User: The target is an ACT domain-containing protein from Peptoniphilus.

Target sequence: MKAVINIVGKDKVGIVHKSTGLLVKYGINIVDINQTIIDGYFNMIMIVDISKMSGSFDDLIHDYGKLEREIEVKIKVMHEDIFNAMHII

Starting antibody Fv, numbered sequentially along each chain: VH: QVQLQQSGPGLVKPSQTLSLTCGISGDSPPGTIAVLNWLRQSPSRGLEWLGRTYYYDEWNNDYAVSMKSRITINPDTSRNQFSLQLNSVTPEDTAVYYCARLDISIKKGKLYLGNVWGRGTLVTVSS VL: QSVLTQPPSASGTPGQRVTISCSGSSSNIGKSYVNWYQQVPGKPPKLLIYYDSKRFSGVSDRFSGSKSGTSASLAISGLQSEDEADYYCEAKDISTTDEVFGGGTKLTVL

Predicted starting complex, target first:
Amino acid sequence: MKAVINIVGKDKVGIVHKSTGLLVKYGINIVDINQTIIDGYFNMIMIVDISKMSGSFDDLIHDYGKLEREIEVKIKVMHEDIFNAMHII
Amino acid sequence: QVQLQQSGPGLVKPSQTLSLTCGISGDSPPGTIAVLNWLRQSPSRGLEWLGRTYYYDEWNNDYAVSMKSRITINPDTSRNQFSLQLNSVTPEDTAVYYCARLDISIKKGKLYLGNVWGRGTLVTVSS
Amino acid sequence: QSVLTQPPSASGTPGQRVTISCSGSSSNIGKSYVNWYQQVPGKPPKLLIYYDSKRFSGVSDRFSGSKSGTSASLAISGLQSEDEADYYCEAKDISTTDEVFGGGTKLTVL
Repeated sequence: MKAVINIVGKDKVGIVHKSTGLLVKYGINIVDINQTIIDGYFNMIMIVDISKMSGSFDDLIHDYGKLEREIEVKIKVMHEDIFNAMHII
Repeated sequence: QVQLQQSGPGLVKPSQTLSLTCGISGDSPPGTIAVLNWLRQSPSRGLEWLGRTYYYDEWNNDYAVSMKSRITINPDTSRNQFSLQLNSVTPEDTAVYYCARLDISIKKGKLYLGNVWGRGTLVTVSS
Repeated sequence: QSVLTQPPSASGTPGQRVTISCSGSSSNIGKSYVNWYQQVPGKPPKLLIYYDSKRFSGVSDRFSGSKSGTSASLAISGLQSEDEADYYCEAKDISTTDEVFGGGTKLTVL
């Protein structure tokens, strides 16, 4: 089972470190990562394997919600199947 | 099943705000995620995605990079509709505007999709 | 200029097979699924193919999609007069998170 974590916002020091630190807390492995910076805006998409995570997916969402407020970026966390489907128009 | 009804003025003056509404009728099964998109189409620019709104844990918006500074898409669940506002329009914003809805459901690991587009609304930006 | 590149036109005779190409980059077609849409004049676009090659409900098996690297292709076999339409490819660009379209291909059935 995979999830997608998308982080968008003004680029600042520590975004990658803090966001991946939450994955370590839950024992989550990164499957793929793409990062770009456009006009000073940070955009990162991580695909992660949650099949063996400690804790619940809701706990992960909650913790990313806290991080979102702490570093003033937008963070979206969702199941990969939903993420892939929503880009059909 | 689900149907979309577009409404809004067909003529807007330069520098004003273009406002369109997309009404939603019919039912989706429970547990369906609805993704609500706005697009436009013109002879010179072709088909362009403008943005979307959807509820997944909370209301979310995604906007095209070129539109971010001028666009707002809002759901109105009480009226079962969603809207597009595009500020500071110019003649280059003349196009047929479409709303579109994607319904996503996953049951027993299988993906089910519903998809419907509105008929389109021609909006002309001219003095 | 559209982000994805399609030939502006294509043609064939009834019964033939035609293909429509869609060329992108590593940030869109190379990393994201390709969807295809049909637009009959005077009507909105209609979803044909999603996830590179899966047919949407009710779409004839004469339509098929494929992808290789940063390019995608829509194939229509057994061409019929009602296939005369515009065809668009679409994908997410992961660098901007935008949904991007090709410029469209006008298919004429001769």

Expert: All structures and binding effects here are computed predictions, not measurements.

User: What happens with heavy-chain Asn37Leu and Tyr56Ser?

Expert: This candidate ranks far lower than the start, which remains the working design. Originally, Asn37 in CDR-H1 touches target Ile89, while Tyr56 in CDR-H2 lies against target Met78 and Ile82 and hydrogen-bonds to the His79 backbone. Serine probably cannot cover that surface, but the candidate has no reliable pose, and either substitution could be responsible.

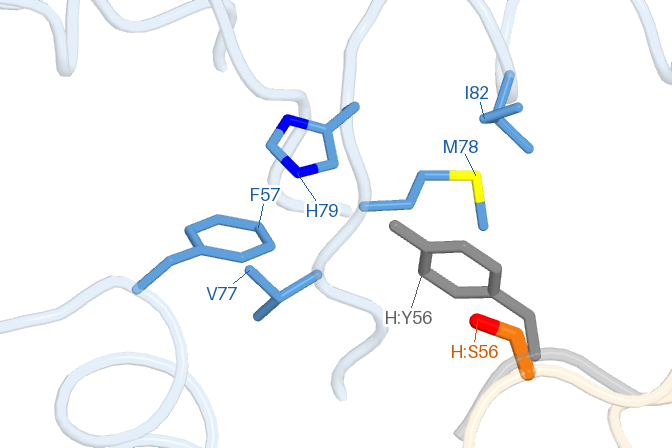
Heavy-chain Tyr56Ser, laid onto the starting pose near target Met78, His79 and Ile82, with the old side chain gray, the new one orange and target residues blue. Here and below, any dashes link polar atoms that lie close in one sampled model; some don't hold up in repeat predictions, and the text doesn't count them.

User: And heavy-chain Ile33Tyr with light-chain Thr96Val?

Expert: Predicted binding is reduced, so neither is kept. Tyrosine retains isoleucine's contact from CDR-H1 to target Ile82, and valine in CDR-L3 loses only a glancing contact with target Asn43. Elsewhere, heavy-chain Tyr54 and Asp62 lose their polar bonds to target Lys76, which may matter more.

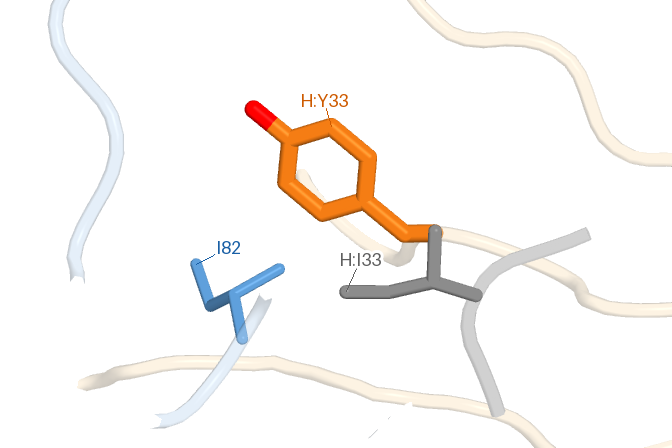
Heavy-chain Ile33Tyr beside target Ile82.

User: What if light-chain Thr96Val comes with heavy-chain Tyr54Gly?

Expert: That pair underperforms the working design in silico. Tyr54 in CDR-H2 hydrogen-bonds to target Lys76 and covers Met78 and Met86, whereas glycine makes no lasting contact. Val96 grazes target Asn43 as threonine does. Losing the ring is a plausible cause, though the valine is never tested alone.

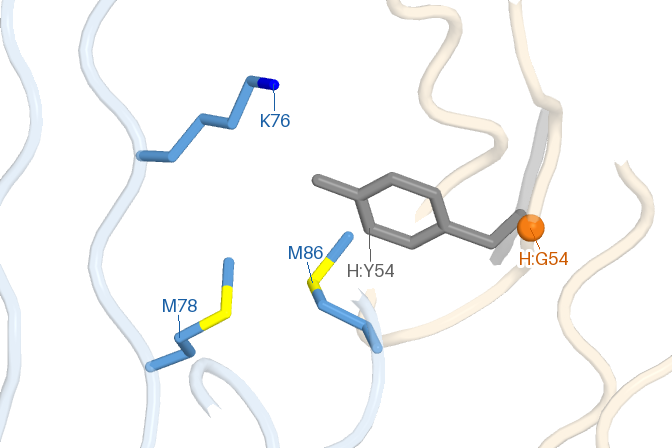
Heavy-chain Tyr54Gly with target Lys76, Met78 and Met86.

User: How do heavy-chain Asn37Ser and Glu58Gln fare?

Expert: The pair is predicted to be neutral and is not retained. Ser37 trades packing against target Ile89 for a hydrogen bond to its backbone. In CDR-H2, Glu58 forms a salt bridge with target Lys74 but sits near the like-charged Glu68. Glutamine removes both attraction and repulsion, which may cancel out.

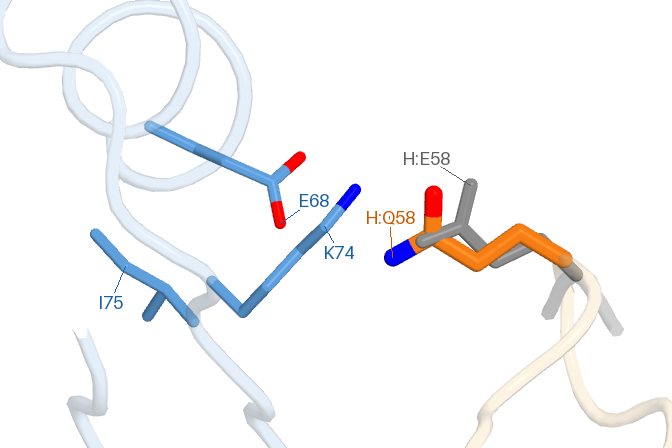
Heavy-chain Glu58Gln near target Glu68, Lys74 and Ile75.

User: What about light-chain Asn35Met alone?

Expert: Predicted binding is essentially unchanged, so the start stays. This CDR-L1 asparagine touches target Ile88, and methionine reaches His87 as well. Extra nonpolar contact here apparently adds little.

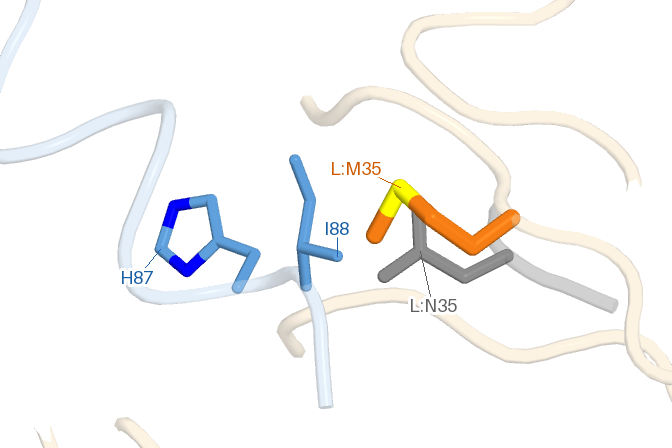
Light-chain Asn35Met beside target His87 and Ile88.

User: And light-chain Asn35Asp with Glu99Asp?

Expert: This candidate ranks higher and becomes the working design. Asp35 keeps the contact with target Ile88 and adds a hydrogen bond to His87. In CDR-L3, the shorter Asp99 gives up glutamate's hydrogen bond to that histidine but still rests against it and Ile89. Heavy-chain Arg52 also gains contact with target Met86. Carboxylates can suit a histidine, though neither substitution can take sole credit.

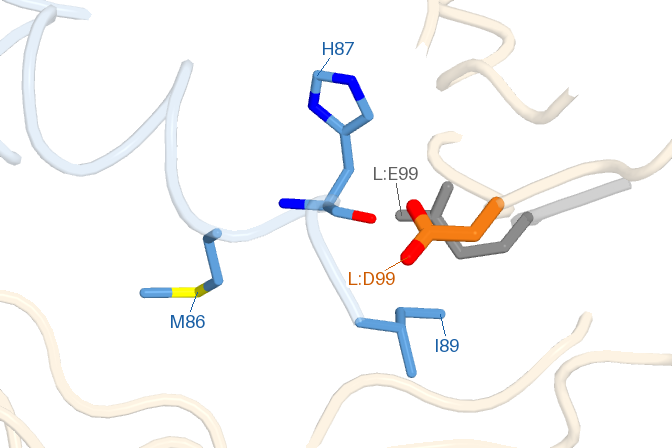
Light-chain Glu99Asp with target Met86, His87 and Ile89.

User: From there, what do heavy-chain Leu102Ile and light-chain Asp35Ser do?

Expert: The candidate ranks about level with the working design, which stays. Leu102 in CDR-H3 contacts target Met86 and Ile88, while isoleucine keeps only Ile88. Ser35 loses the hydrogen bond to target His87 and only brushes Ile88. Heavy-chain Tyr54 regains its bond to target Lys76, lost in the previous step, perhaps compensating.

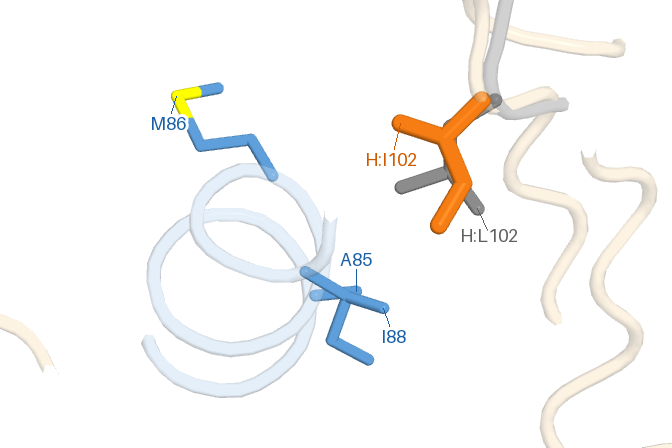
Heavy-chain Leu102Ile near target Ala85, Met86 and Ile88.

User: How about heavy-chain Ile104Val with light-chain Ile94Leu?

Expert: These are predicted to be neutral together, and neither is kept. Valine in CDR-H3 preserves the contact with target Ala85. Leucine in CDR-L3 still meets target Asn34 and Ile45, adding Phe83 and a backbone hydrogen bond to Asn43. Both sites seem to tolerate a similar aliphatic residue.

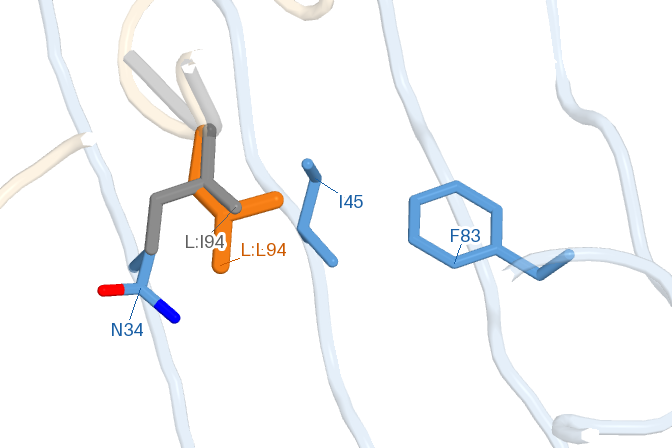
Light-chain Ile94Leu among target Asn34, Ile45 and Phe83.

User: What comes of light-chain Lys31Arg and Thr97Arg?

Expert: Predicted binding is sharply reduced, and both are dropped. Lys31 in CDR-L1 forms a salt bridge with target Asp32, which arginine loses despite its matching charge. Thr97 in CDR-L3 sits against target Ile45, whereas Arg97 only skims Asn6, Val8 and Asn43. Heavy-chain Tyr54 and Tyr56 lose contacts too, suggesting that the bulkier side chains shift the wider interface.

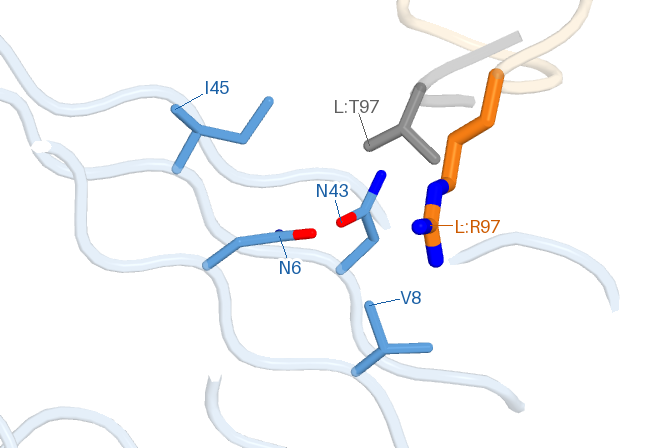
Light-chain Thr97Arg near target Asn6, Val8, Asn43 and Ile45.

User: And heavy-chain Leu102Tyr with light-chain Glu90His?

Expert: The pair is predicted to be strongly deleterious and is discarded. In the working design, Leu102 lies against target Met86 and Ile88, and Glu90 in CDR-L3 touches target His87. Two new rings might crowd this region, but with no dependable pose their contacts are unknown.

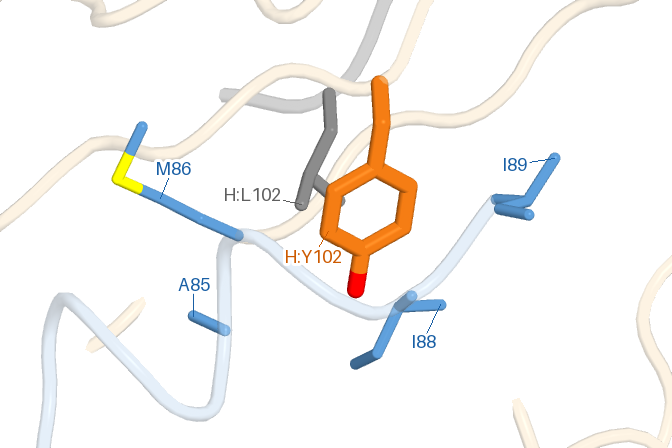
Heavy-chain Leu102Tyr with target Ala85, Met86, Ile88 and Ile89.

User: What about heavy-chain Leu102Phe with Ile106Val?

Expert: This candidate ranks lower, leaving the working design in place. Phe102 keeps target Ile88 and exchanges Met86 for Ile89, while heavy-chain Trp49 loses its contact with Ile89, possibly displaced by the ring. Also in CDR-H3, Ile106 covers target Asp81 and Ile82, but the shorter valine scarcely reaches Ile82. Either change could account for the drop.

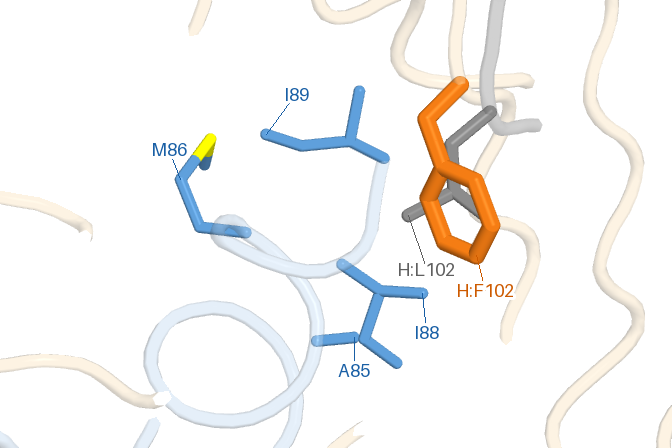
Heavy-chain Leu102Phe beside target Ala85, Met86, Ile88 and Ile89.

User: How does heavy-chain Glu58Arg do alongside Leu102Ile?

Expert: Predicted binding is improved, and both join the working design. Arg58 gives up the salt bridge to target Lys74 but turns the repulsion with Glu68 into a salt bridge and hydrogen-bonds to the Ile75 backbone. Ile102 again keeps target Ile88 and loses Met86. Since isoleucine appears earlier in a neutral pair, the charge reversal is the likelier source of the gain, though it is not isolated.

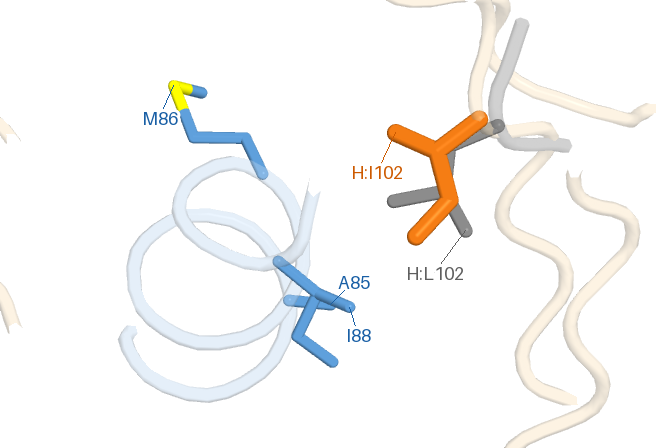
Heavy-chain Leu102Ile with target Ala85, Met86 and Ile88.

User: What follows from heavy-chain Ile102Tyr and light-chain Tyr33Thr?

Expert: The candidate underperforms by a wide margin in silico and is set aside. Tyr102 adds target Ala85 to the Ile88 contact. In CDR-L1, Thr33 replaces tyrosine's packing against target Asn84 with a hydrogen bond to His87. Other hydrogen bonds appear, but heavy-chain Tyr56, Ile106 and Leu111 each lose a contact. Every candidate with a ring at heavy-chain 102 ranks lower, which suggests limited room, although each carries a second substitution.

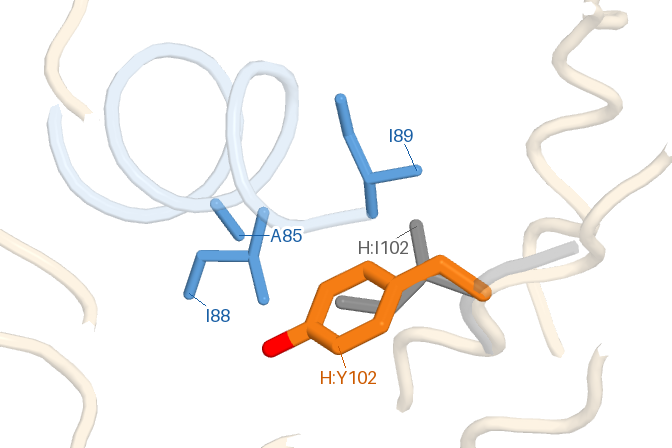
Heavy-chain Ile102Tyr near target Ala85, Ile88 and Ile89.

User: And light-chain Lys92Phe by itself?

Expert: It is predicted to be beneficial and enters the working design. Lys92 in CDR-L3 touches target Phe83 and His87 without forming a salt bridge. Phenylalanine keeps both contacts and adds Ile45. An uncharged ring probably suits this largely nonpolar patch better, and here the gain belongs to one substitution.

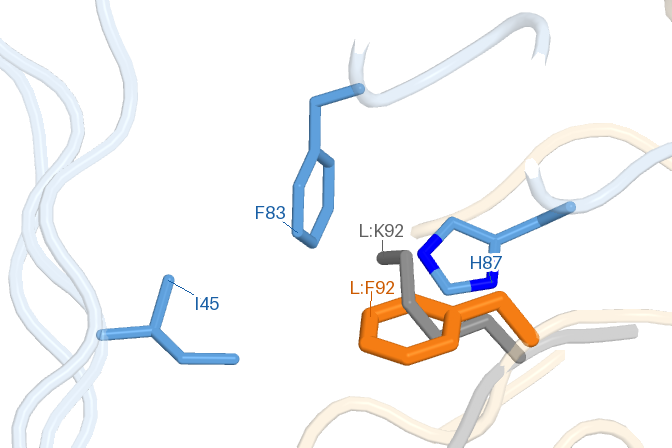
Light-chain Lys92Phe among target Ile45, Phe83 and His87.

User: What does light-chain Phe92Arg do?

Expert: It ranks lower, so phenylalanine stays. Arginine still touches target Phe83 and His87 but loses Ile45, as does nearby light-chain Ile94. A new hydrogen bond from light-chain Thr97 to target Asn43 does not make up the difference. Both positively charged residues trail phenylalanine, supporting a nonpolar preference here.

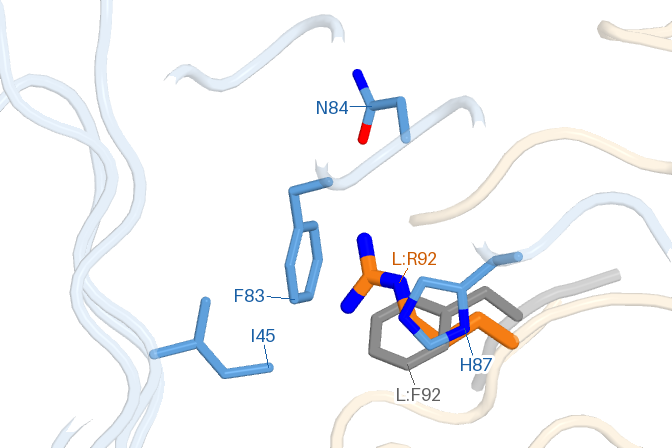
Light-chain Phe92Arg with target Ile45, Phe83, Asn84 and His87.

User: Which design is best overall?

Expert: The one carrying heavy-chain Glu58Arg and Leu102Ile with light-chain Asn35Asp, Lys92Phe and Glu99Asp. It ranks far higher than the start, with a confidently predicted interface.

Its sequence: VH: QVQLQQSGPGLVKPSQTLSLTCGISGDSPPGTIAVLNWLRQSPSRGLEWLGRTYYYDRWNNDYAVSMKSRITINPDTSRNQFSLQLNSVTPEDTAVYYCARIDISIKKGKLYLGNVWGRGTLVTVSS VL: QSVLTQPPSASGTPGQRVTISCSGSSSNIGKSYVDWYQQVPGKPPKLLIYYDSKRFSGVSDRFSGSKSGTSASLAISGLQSEDEADYYCEAFDISTTDDVFGGGTKLTVL

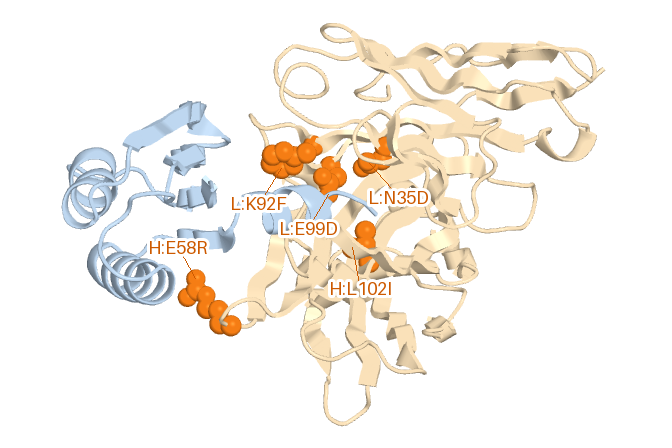
The whole final complex, with the target pale blue, the binder pale orange and side chains that differ from the start as orange spheres.

User: What does this target want from a binder?

Expert: The predictions favor enclosing target residues Ile82 to Ile89, with aromatic and aliphatic side chains from both chains around the terminal Ile88 and Ile89. The clearest preference is phenylalanine at light-chain 92, against target Ile45, Phe83 and His87.

Evidence from paired substitutions favors arginine at heavy-chain 58 facing target Glu68, aspartates at light-chain 35 and 99 near target His87, and leucine or isoleucine at heavy-chain 102 against target Ile88. It also supports keeping heavy-chain Tyr54 and Tyr56 over target Met78, and light-chain Lys31 paired with target Asp32.

The predictions disfavor positive charge at light-chain 92 and, less certainly, rings at heavy-chain 102, small replacements for those two tyrosines, and arginines together at light-chain 31 and 97.